The target was a bacterial DUF3892 domain-containing protein.

Target sequence: MAIRITCISKDNGYHENPNLAITHLGWINEETKESGKSTRLEIYFWIKNKNGYAYVTDVYGNRVKVITAETAHGTQYLKTEADNTVRNNLLSLPECK

Starting minibinder, 85 residues: LNYRRIRRIFRRYMRRIVKKLFGIKSEEQLGDQLEQLFMVFELMLRGNEELVREMMSKLSKKQRRELIRHMREFKRIVEALEAAQ

A model of the two together, with the target as the first chain:
Amino acid sequence: MAIRITCISKDNGYHENPNLAITHLGWINEETKESGKSTRLEIYFWIKNKNGYAYVTDVYGNRVKVITAETAHGTQYLKTEADNTVRNNLLSLPECK
Amino acid sequence: LNYRRIRRIFRRYMRRIVKKLFGIKSEEQLGDQLEQLFMVFELMLRGNEELVREMMSKLSKKQRRELIRHMREFKRIVEALEAAQ
């Protein structure tokens, strides 16, 4: 099963790692047309423990995989594969309505 | 009560508890931990027992007991505030 991440919700806090600002992610399963909004922890553990596949679509139409990560202090978050810095495809998504 | 208001009240309520329980010195680390624990609280309210258990399994027995106790008390506070509206 695969979901496409379509939007994010962010807190108003300062984060040295801007991925940590993401609290919730909106998604759609393009195959079933089911959609939802989940906490980053729900998606984190779905990917890590249930072999979940999440992606964003880049400007060329390619899927960029969403992966799990942890800070040095154990805070669990999400980022896109091949992100090279603080800018990534998740942070470019619109705010969920 | 809305999500942002409950989140703010939760972070205020839990701030000193979490700082002491985890021995956190950095304001950034405390903020990150409070945010993660608020997500655990959200999962508790929705009855996602599997994920709550997963998150708690990495904690000490004392940390689990204290966090659950305080989260249940906070839930009662929210319910009382909502009943007063």
């Amino acid at each position: 099963m695969a979901i496409r991440i379509t939007c994010i919700s962010k807190d108003n806090g300062y984060h040295e790692n801007p991925n940590l600002a993401i609290t919730h992610l909106g998604w759609i399963n393009e195959e079933t047309k089911e959609s939802g909004k989940s906490t980053r922890l729900e998606i984190y553990f779905w990917i890590k423990n249930k072999n979940g596949y999440a992606y964003v679509t880049d400007v060329y139409g390619n899927r960029v995989k969403v992966i799990t990560a942890e800070t040095a202090h154990g805070t669990q978050y999400l980022k896109t594969e091949a992100d090279n810095t603080v800018r990534n495809n998740l942070l470019s998504l619109p705010e969920c309505k | 009560l809305n999500y942002r208001r409950i989140r703010r009240i939760f972070r205020r309520y839990m701030r000193r508890i979490v700082k002491k329980l985890f021995g956190i010195k950095s304001e950034e680390q405390l903020g990150d931990q409070l945010e993660q624990l608020f997500m655990v609280f959200e999962l508790m309210l929705r009855g996602n027992e599997e994920l709550v258990r997963e998150m708690m399994s990495k904690l000490s027995k004392k940390q689990r007991r204290e966090l659950i106790r305080h989260m249940r008390e906070f839930k009662r506070i929210v319910e009382a505030l909502e009943a007063a509206q």

All structures and binding outcomes here are predictions from modelled interfaces, not measurements.

## Mutant 1: E42M

With E42M in place, the binder was predicted to bind far worse than the starting design, which remained the current lead. Glu42, on binder helix 2, had rested against target His24 and hydrogen bonded to it. Methionine is a poor partner for such a bond, a possible reason for the loss, but the mutant could not be placed reliably on the target.

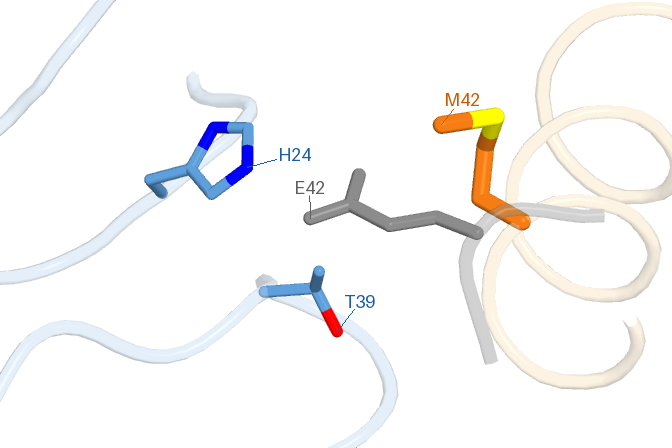
E42M near target His24 and Thr39, with the old side chain gray, the new one orange and target residues blue. Throughout, dashed lines are the polar contacts of just the one model drawn; the text follows the consensus of the predictions, so the two can differ.

## Mutant 2: E42P

Computed against the current lead, E42P came out negative for binding and was dropped. Proline made no lasting contact with the target, and target His24 lost both binder Glu42 and Tyr3 as partners. Proline may also have strained the helix, although the missing hydrogen bond would account for both results at this position.

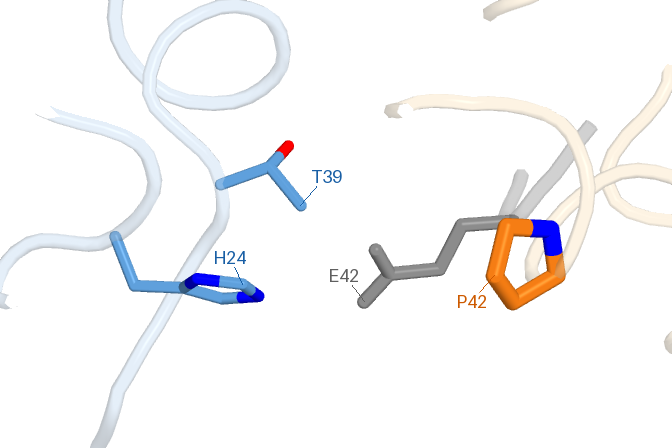
E42P, shown with target His24 and Thr39.

## Mutant 3: Y3R

Y3R was predicted to reduce affinity relative to the current lead and was not kept. Tyr3, on binder helix 1, had lain against target His24. The arginine mutant gave no dependable binding geometry, so the contacts left the cause open. A long, positively charged side chain may have been unwelcome here.

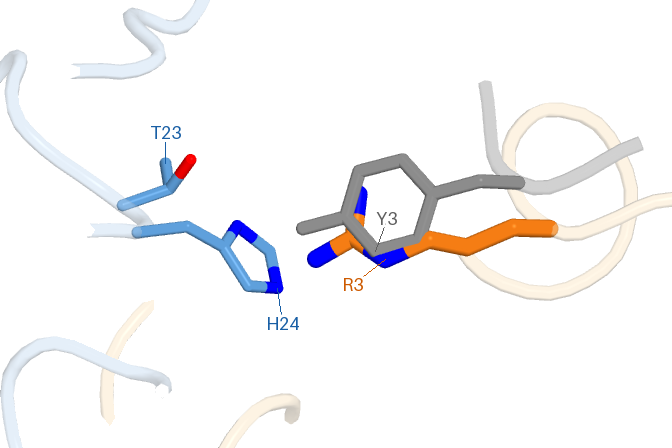
Y3R beside target Thr23 and His24.

## Mutant 4: Q29H

The Q29H mutant was expected to bind more avidly than the current lead, and replaced it. Gln29, on binder helix 2, had both touched target His73 and hydrogen bonded to it. Histidine kept the packing without the bond. One ring may have fitted against another better than the flexible amide had, which suggested that this hydrogen bond was dispensable.

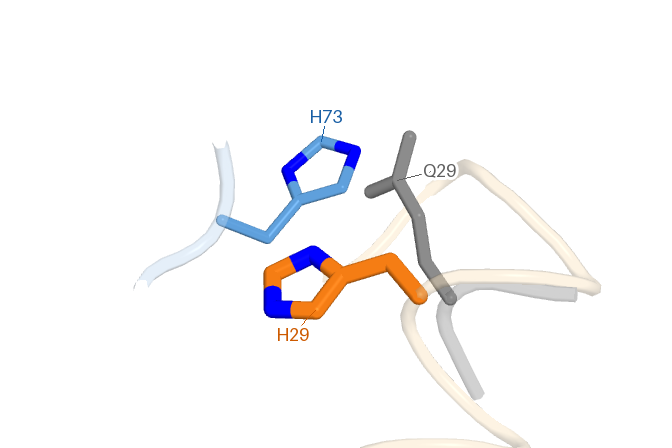
Q29H next to target His73.

## Mutant 5: M39I

On this prediction, M39I made binding much stronger, and it joined Q29H in the current lead. Met39, on binder helix 2, had sat against target Thr23, Arg40 and Leu41. Isoleucine retained these neighbours and also reached target Thr39. Both side chains are hydrophobic, so shape probably mattered: branched isoleucine puts its bulk near the backbone and has less flexibility to give up on binding.

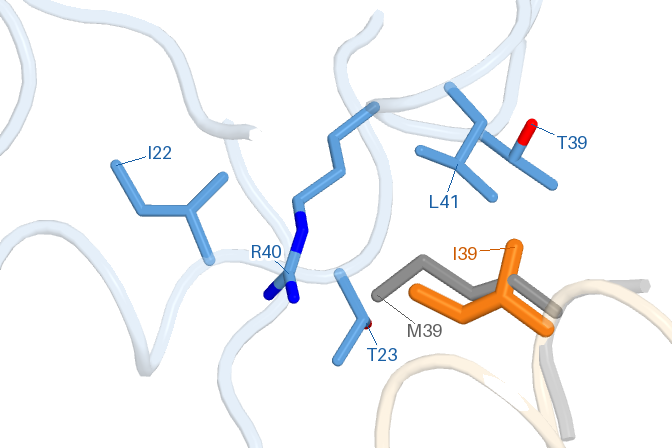
M39I among target Ile22, Thr23, Thr39, Arg40 and Leu41.

## Mutant 6: L43V

For L43V, the short version was little or no predicted change, and the lead kept leucine. Leu43, on binder helix 2, had leaned on the target's Glu42, and valine did the same. This contact apparently tolerated a smaller hydrophobic side chain.

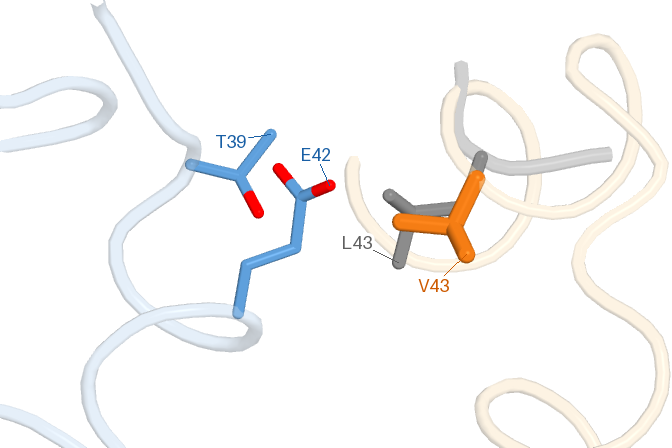
L43V with target Thr39 and Glu42.

## Mutant 7: E28P

With E28P in place, the binder was predicted to bind better, and the mutation was carried forward with Q29H and M39I. Glu28, early in binder helix 2, had held its negative charge close to target Glu16. Proline removed that pairing and nestled against target His15 and Glu16.

Elsewhere, binder Arg11 gained a salt bridge to target Asp11, while binder Asp32 gained contact with target His15 and a hydrogen bond to the backbone of target Glu16. Less repulsion and a closer fit to this loop may both have helped. Proline is also generally easier to accommodate near the start of a helix than farther along.

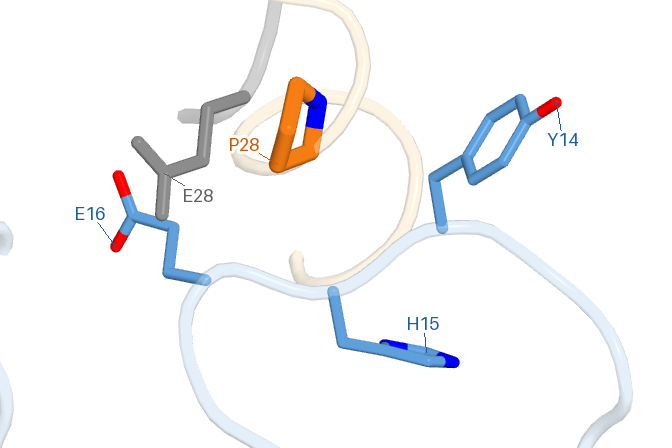
E28P alongside target Tyr14, His15 and Glu16.

## Mutant 8: E50M

The computed effect of E50M on binding was negative, so the current lead stood. Glu50, on binder helix 3, had only grazed target Lys50, and methionine found no consistent partner. A hydrogen bond gained between binder Glu54 and target Asn49 did not compensate. The glutamate may have offered a longer-range attraction to the lysine, but direct contacts explained little.

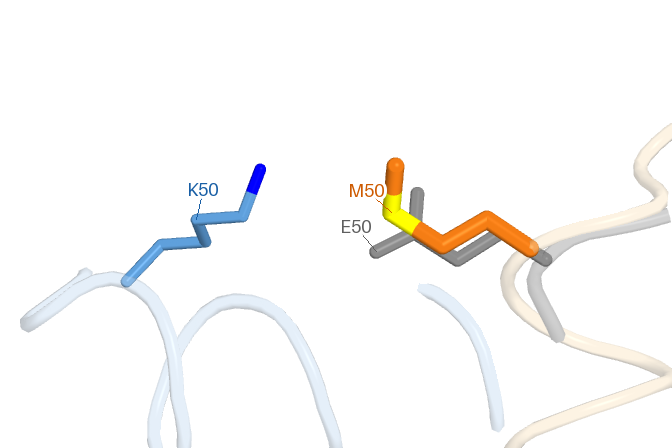
E50M near target Lys50.

## Mutant 9: Q36Y

Compared with the current lead, Q36Y was predicted to reduce affinity sharply, and it was discarded. Gln36, on binder helix 2, had hydrogen bonded to target Arg40 and lain against target Leu41. Tyrosine still met Leu41 but bonded to target Gln76 instead. Binder Glu35 also lost its salt bridge to target Arg40, and binder Ile39 lost touch with target Thr23. The bulky ring seemed to unsettle its neighbours' interactions.

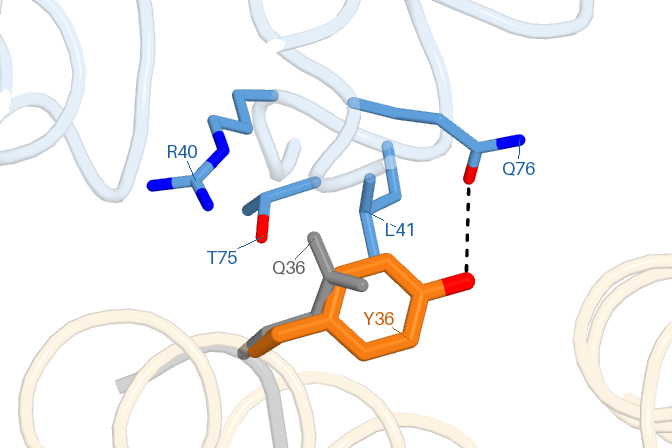
Q36Y with target Arg40, Leu41, Thr75 and Gln76.

## Mutant 10: Q36D

The Q36D mutant was expected to bind far less avidly than the current lead and was set aside. No trustworthy model of its complex emerged. Aspartate might look like a natural partner for target Arg40, but it is shorter than glutamine and lacks the amide's hydrogen bond donor. Together with Q36Y, this suggested that glutamine's particular reach and chemistry suited the space by target Arg40 and Leu41.

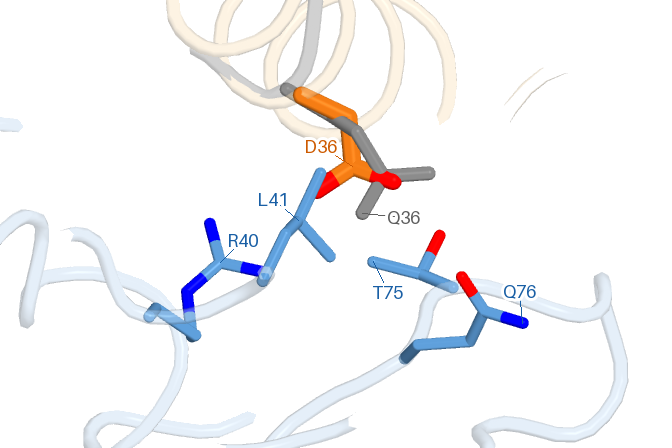
Q36D with target Arg40, Leu41, Thr75 and Gln76.

## Mutant 11: Y3S

On this prediction, Y3S left binding about the same, and tyrosine stayed in the lead. Serine gave up the contact between binder Tyr3 and target His24 without forming a stable replacement. The ring therefore seemed to contribute little, and the earlier Y3R penalty more likely came from adding arginine than from removing tyrosine.

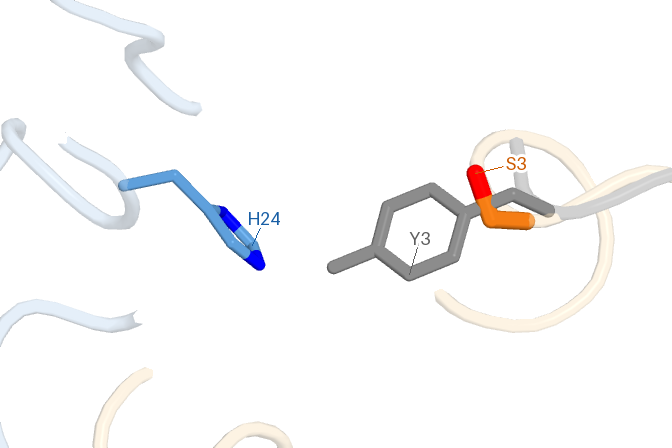
Y3S beside target His24.

## Mutant 12: D32K

In short, D32K gave much worse predicted binding and was not adopted. Asp32, on binder helix 2, had fitted against target His15, Glu16 and Leu20, with hydrogen bonds to His15 and the backbone of Glu16. Because it also lay near the negative charge of Glu16, a lysine might have seemed attractive. However, the mutant's position on the target was uncertain, and losing the short hydrogen bond acceptor probably outweighed any benefit from reversing the charge.

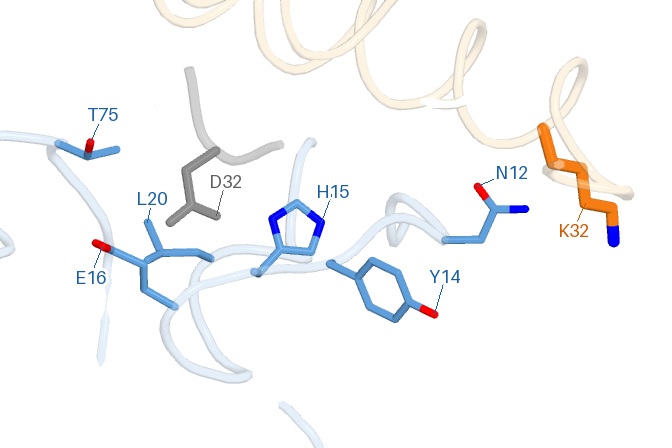
D32K laid onto the earlier design's pose, with target Asn12, Tyr14, His15, Glu16, Leu20 and Thr75.

## Mutant 13: E54D

With E54D in place, modelled binding was far worse, and the current lead was retained. Glu54, on binder helix 3, had rested on target Phe45, whereas aspartate made no sustained contact. Binder Glu35 also lost contact with target Ala21. Since the charge was unchanged, length was the likely issue: glutamate's extra methylene may have let it reach the aromatic ring.

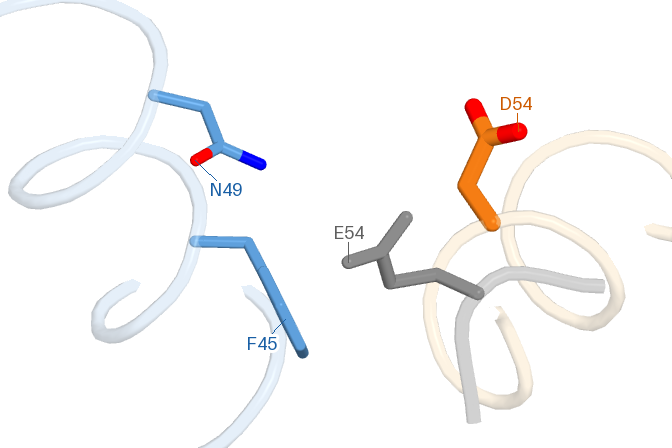
E54D near target Phe45 and Asn49.

## Mutant 14: I39M

Computed against the current lead, the reversion I39M was strongly negative for binding, so isoleucine stayed. Methionine kept contact with target Thr23 and Leu41 but exchanged target Thr39 for Arg40. Farther away, binder Pro28 shifted from target His15 and Glu16 to Tyr14, and binder Arg11 lost its salt bridge to target Asp11. Isoleucine had now been favored in two backgrounds, consistent with its shape helping to seat the helix.

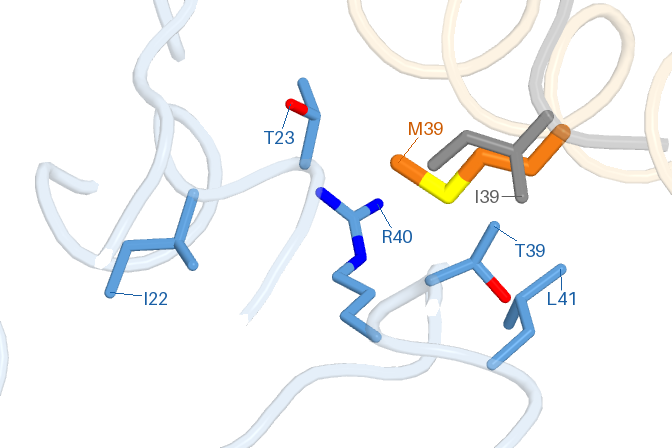
I39M among target Ile22, Thr23, Thr39, Arg40 and Leu41.

## Mutant 15: E35Y

E35Y was predicted to lower affinity greatly relative to the current lead and was dropped. Glu35, on binder helix 2, had formed a salt bridge with target Arg40 and touched target Asp11, His15, Ala21 and Thr23. Tyrosine replaced the like-charge pairing with Asp11 by a hydrogen bond, but gave up Arg40, Ala21 and Thr23. Binder Gln36 also lost its bond to target Arg40. As with Q36Y, disrupting the network around that arginine appeared costly.

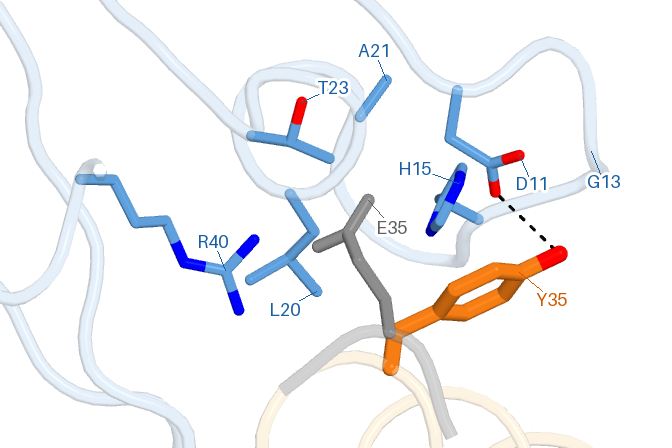
E35Y with target Asp11, Gly13, His15, Leu20, Ala21, Thr23 and Arg40.

## Mutant 16: D32S

The D32S mutant was expected to bind far less avidly than the current lead and was not kept. Its complex could not be modelled with confidence. Serine removed the like charge beside target Glu16, but its small hydroxyl presumably could not reproduce aspartate's bonds to target His15 and the Glu16 backbone. Neither neutralizing nor reversing the charge had helped, which pointed to a need for the carboxylate.

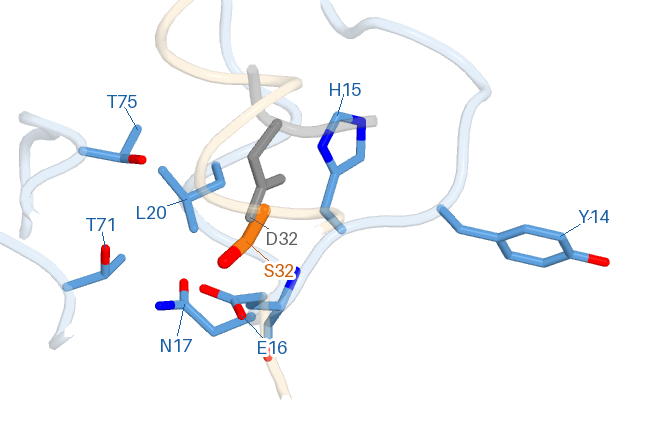
D32S laid onto the earlier design's pose, with target Tyr14, His15, Glu16, Asn17, Leu20, Thr71 and Thr75.

## The resulting design

The best design combined E28P, Q29H and M39I. It was predicted to bind far better than the starting design, and its interface was modelled with confidence.

Final sequence: LNYRRIRRIFRRYMRRIVKKLFGIKSEPHLGDQLEQLFIVFELMLRGNEELVREMMSKLSKKQRRELIRHMREFKRIVEALEAAQ

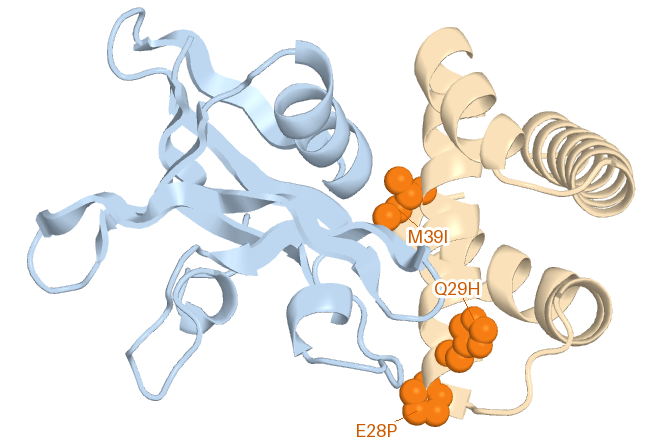
The final complex, with the target pale blue, the binder pale orange and the side chains changed by E28P, Q29H and M39I as orange spheres.

## What the predictions favored

Binder helix 2 carried most of the interface. Facing the target loop at His15 and Glu16, the predictions favored proline over glutamate at binder position 28 and a hydrogen bonding aspartate at 32. Histidine at binder position 29 suited target His73. Binder Glu35 and Gln36 supplied an acid and an amide for target Arg40, while branched, hydrophobic Ile39 fitted against target Thr23, Thr39 and Leu41. Binder Glu42 provided a hydrogen bond partner for target His24.

On binder helix 3, glutamate was favored at 54, apparently for its reach to target Phe45, and over methionine at 50. Binder Leu51 and Met55 also covered that phenylalanine. Binder Arg7 and Arg11 paired with target Asp11, and binder Arg46 with target Glu42, although neither these arginines nor Leu51 and Met55 were varied. Binder position 3 tolerated serine, and 43 tolerated valine.

The changes to avoid in the binder were lysine or serine at 32, tyrosine at 35 or 36, a short aspartate at 36 or 54, methionine at 39, methionine or proline at 42, and arginine at 3. Removing a like charge helped at 28, where the glutamate did little else, but was disfavored at 32 and 35, where the acids also made hydrogen bonds or a salt bridge.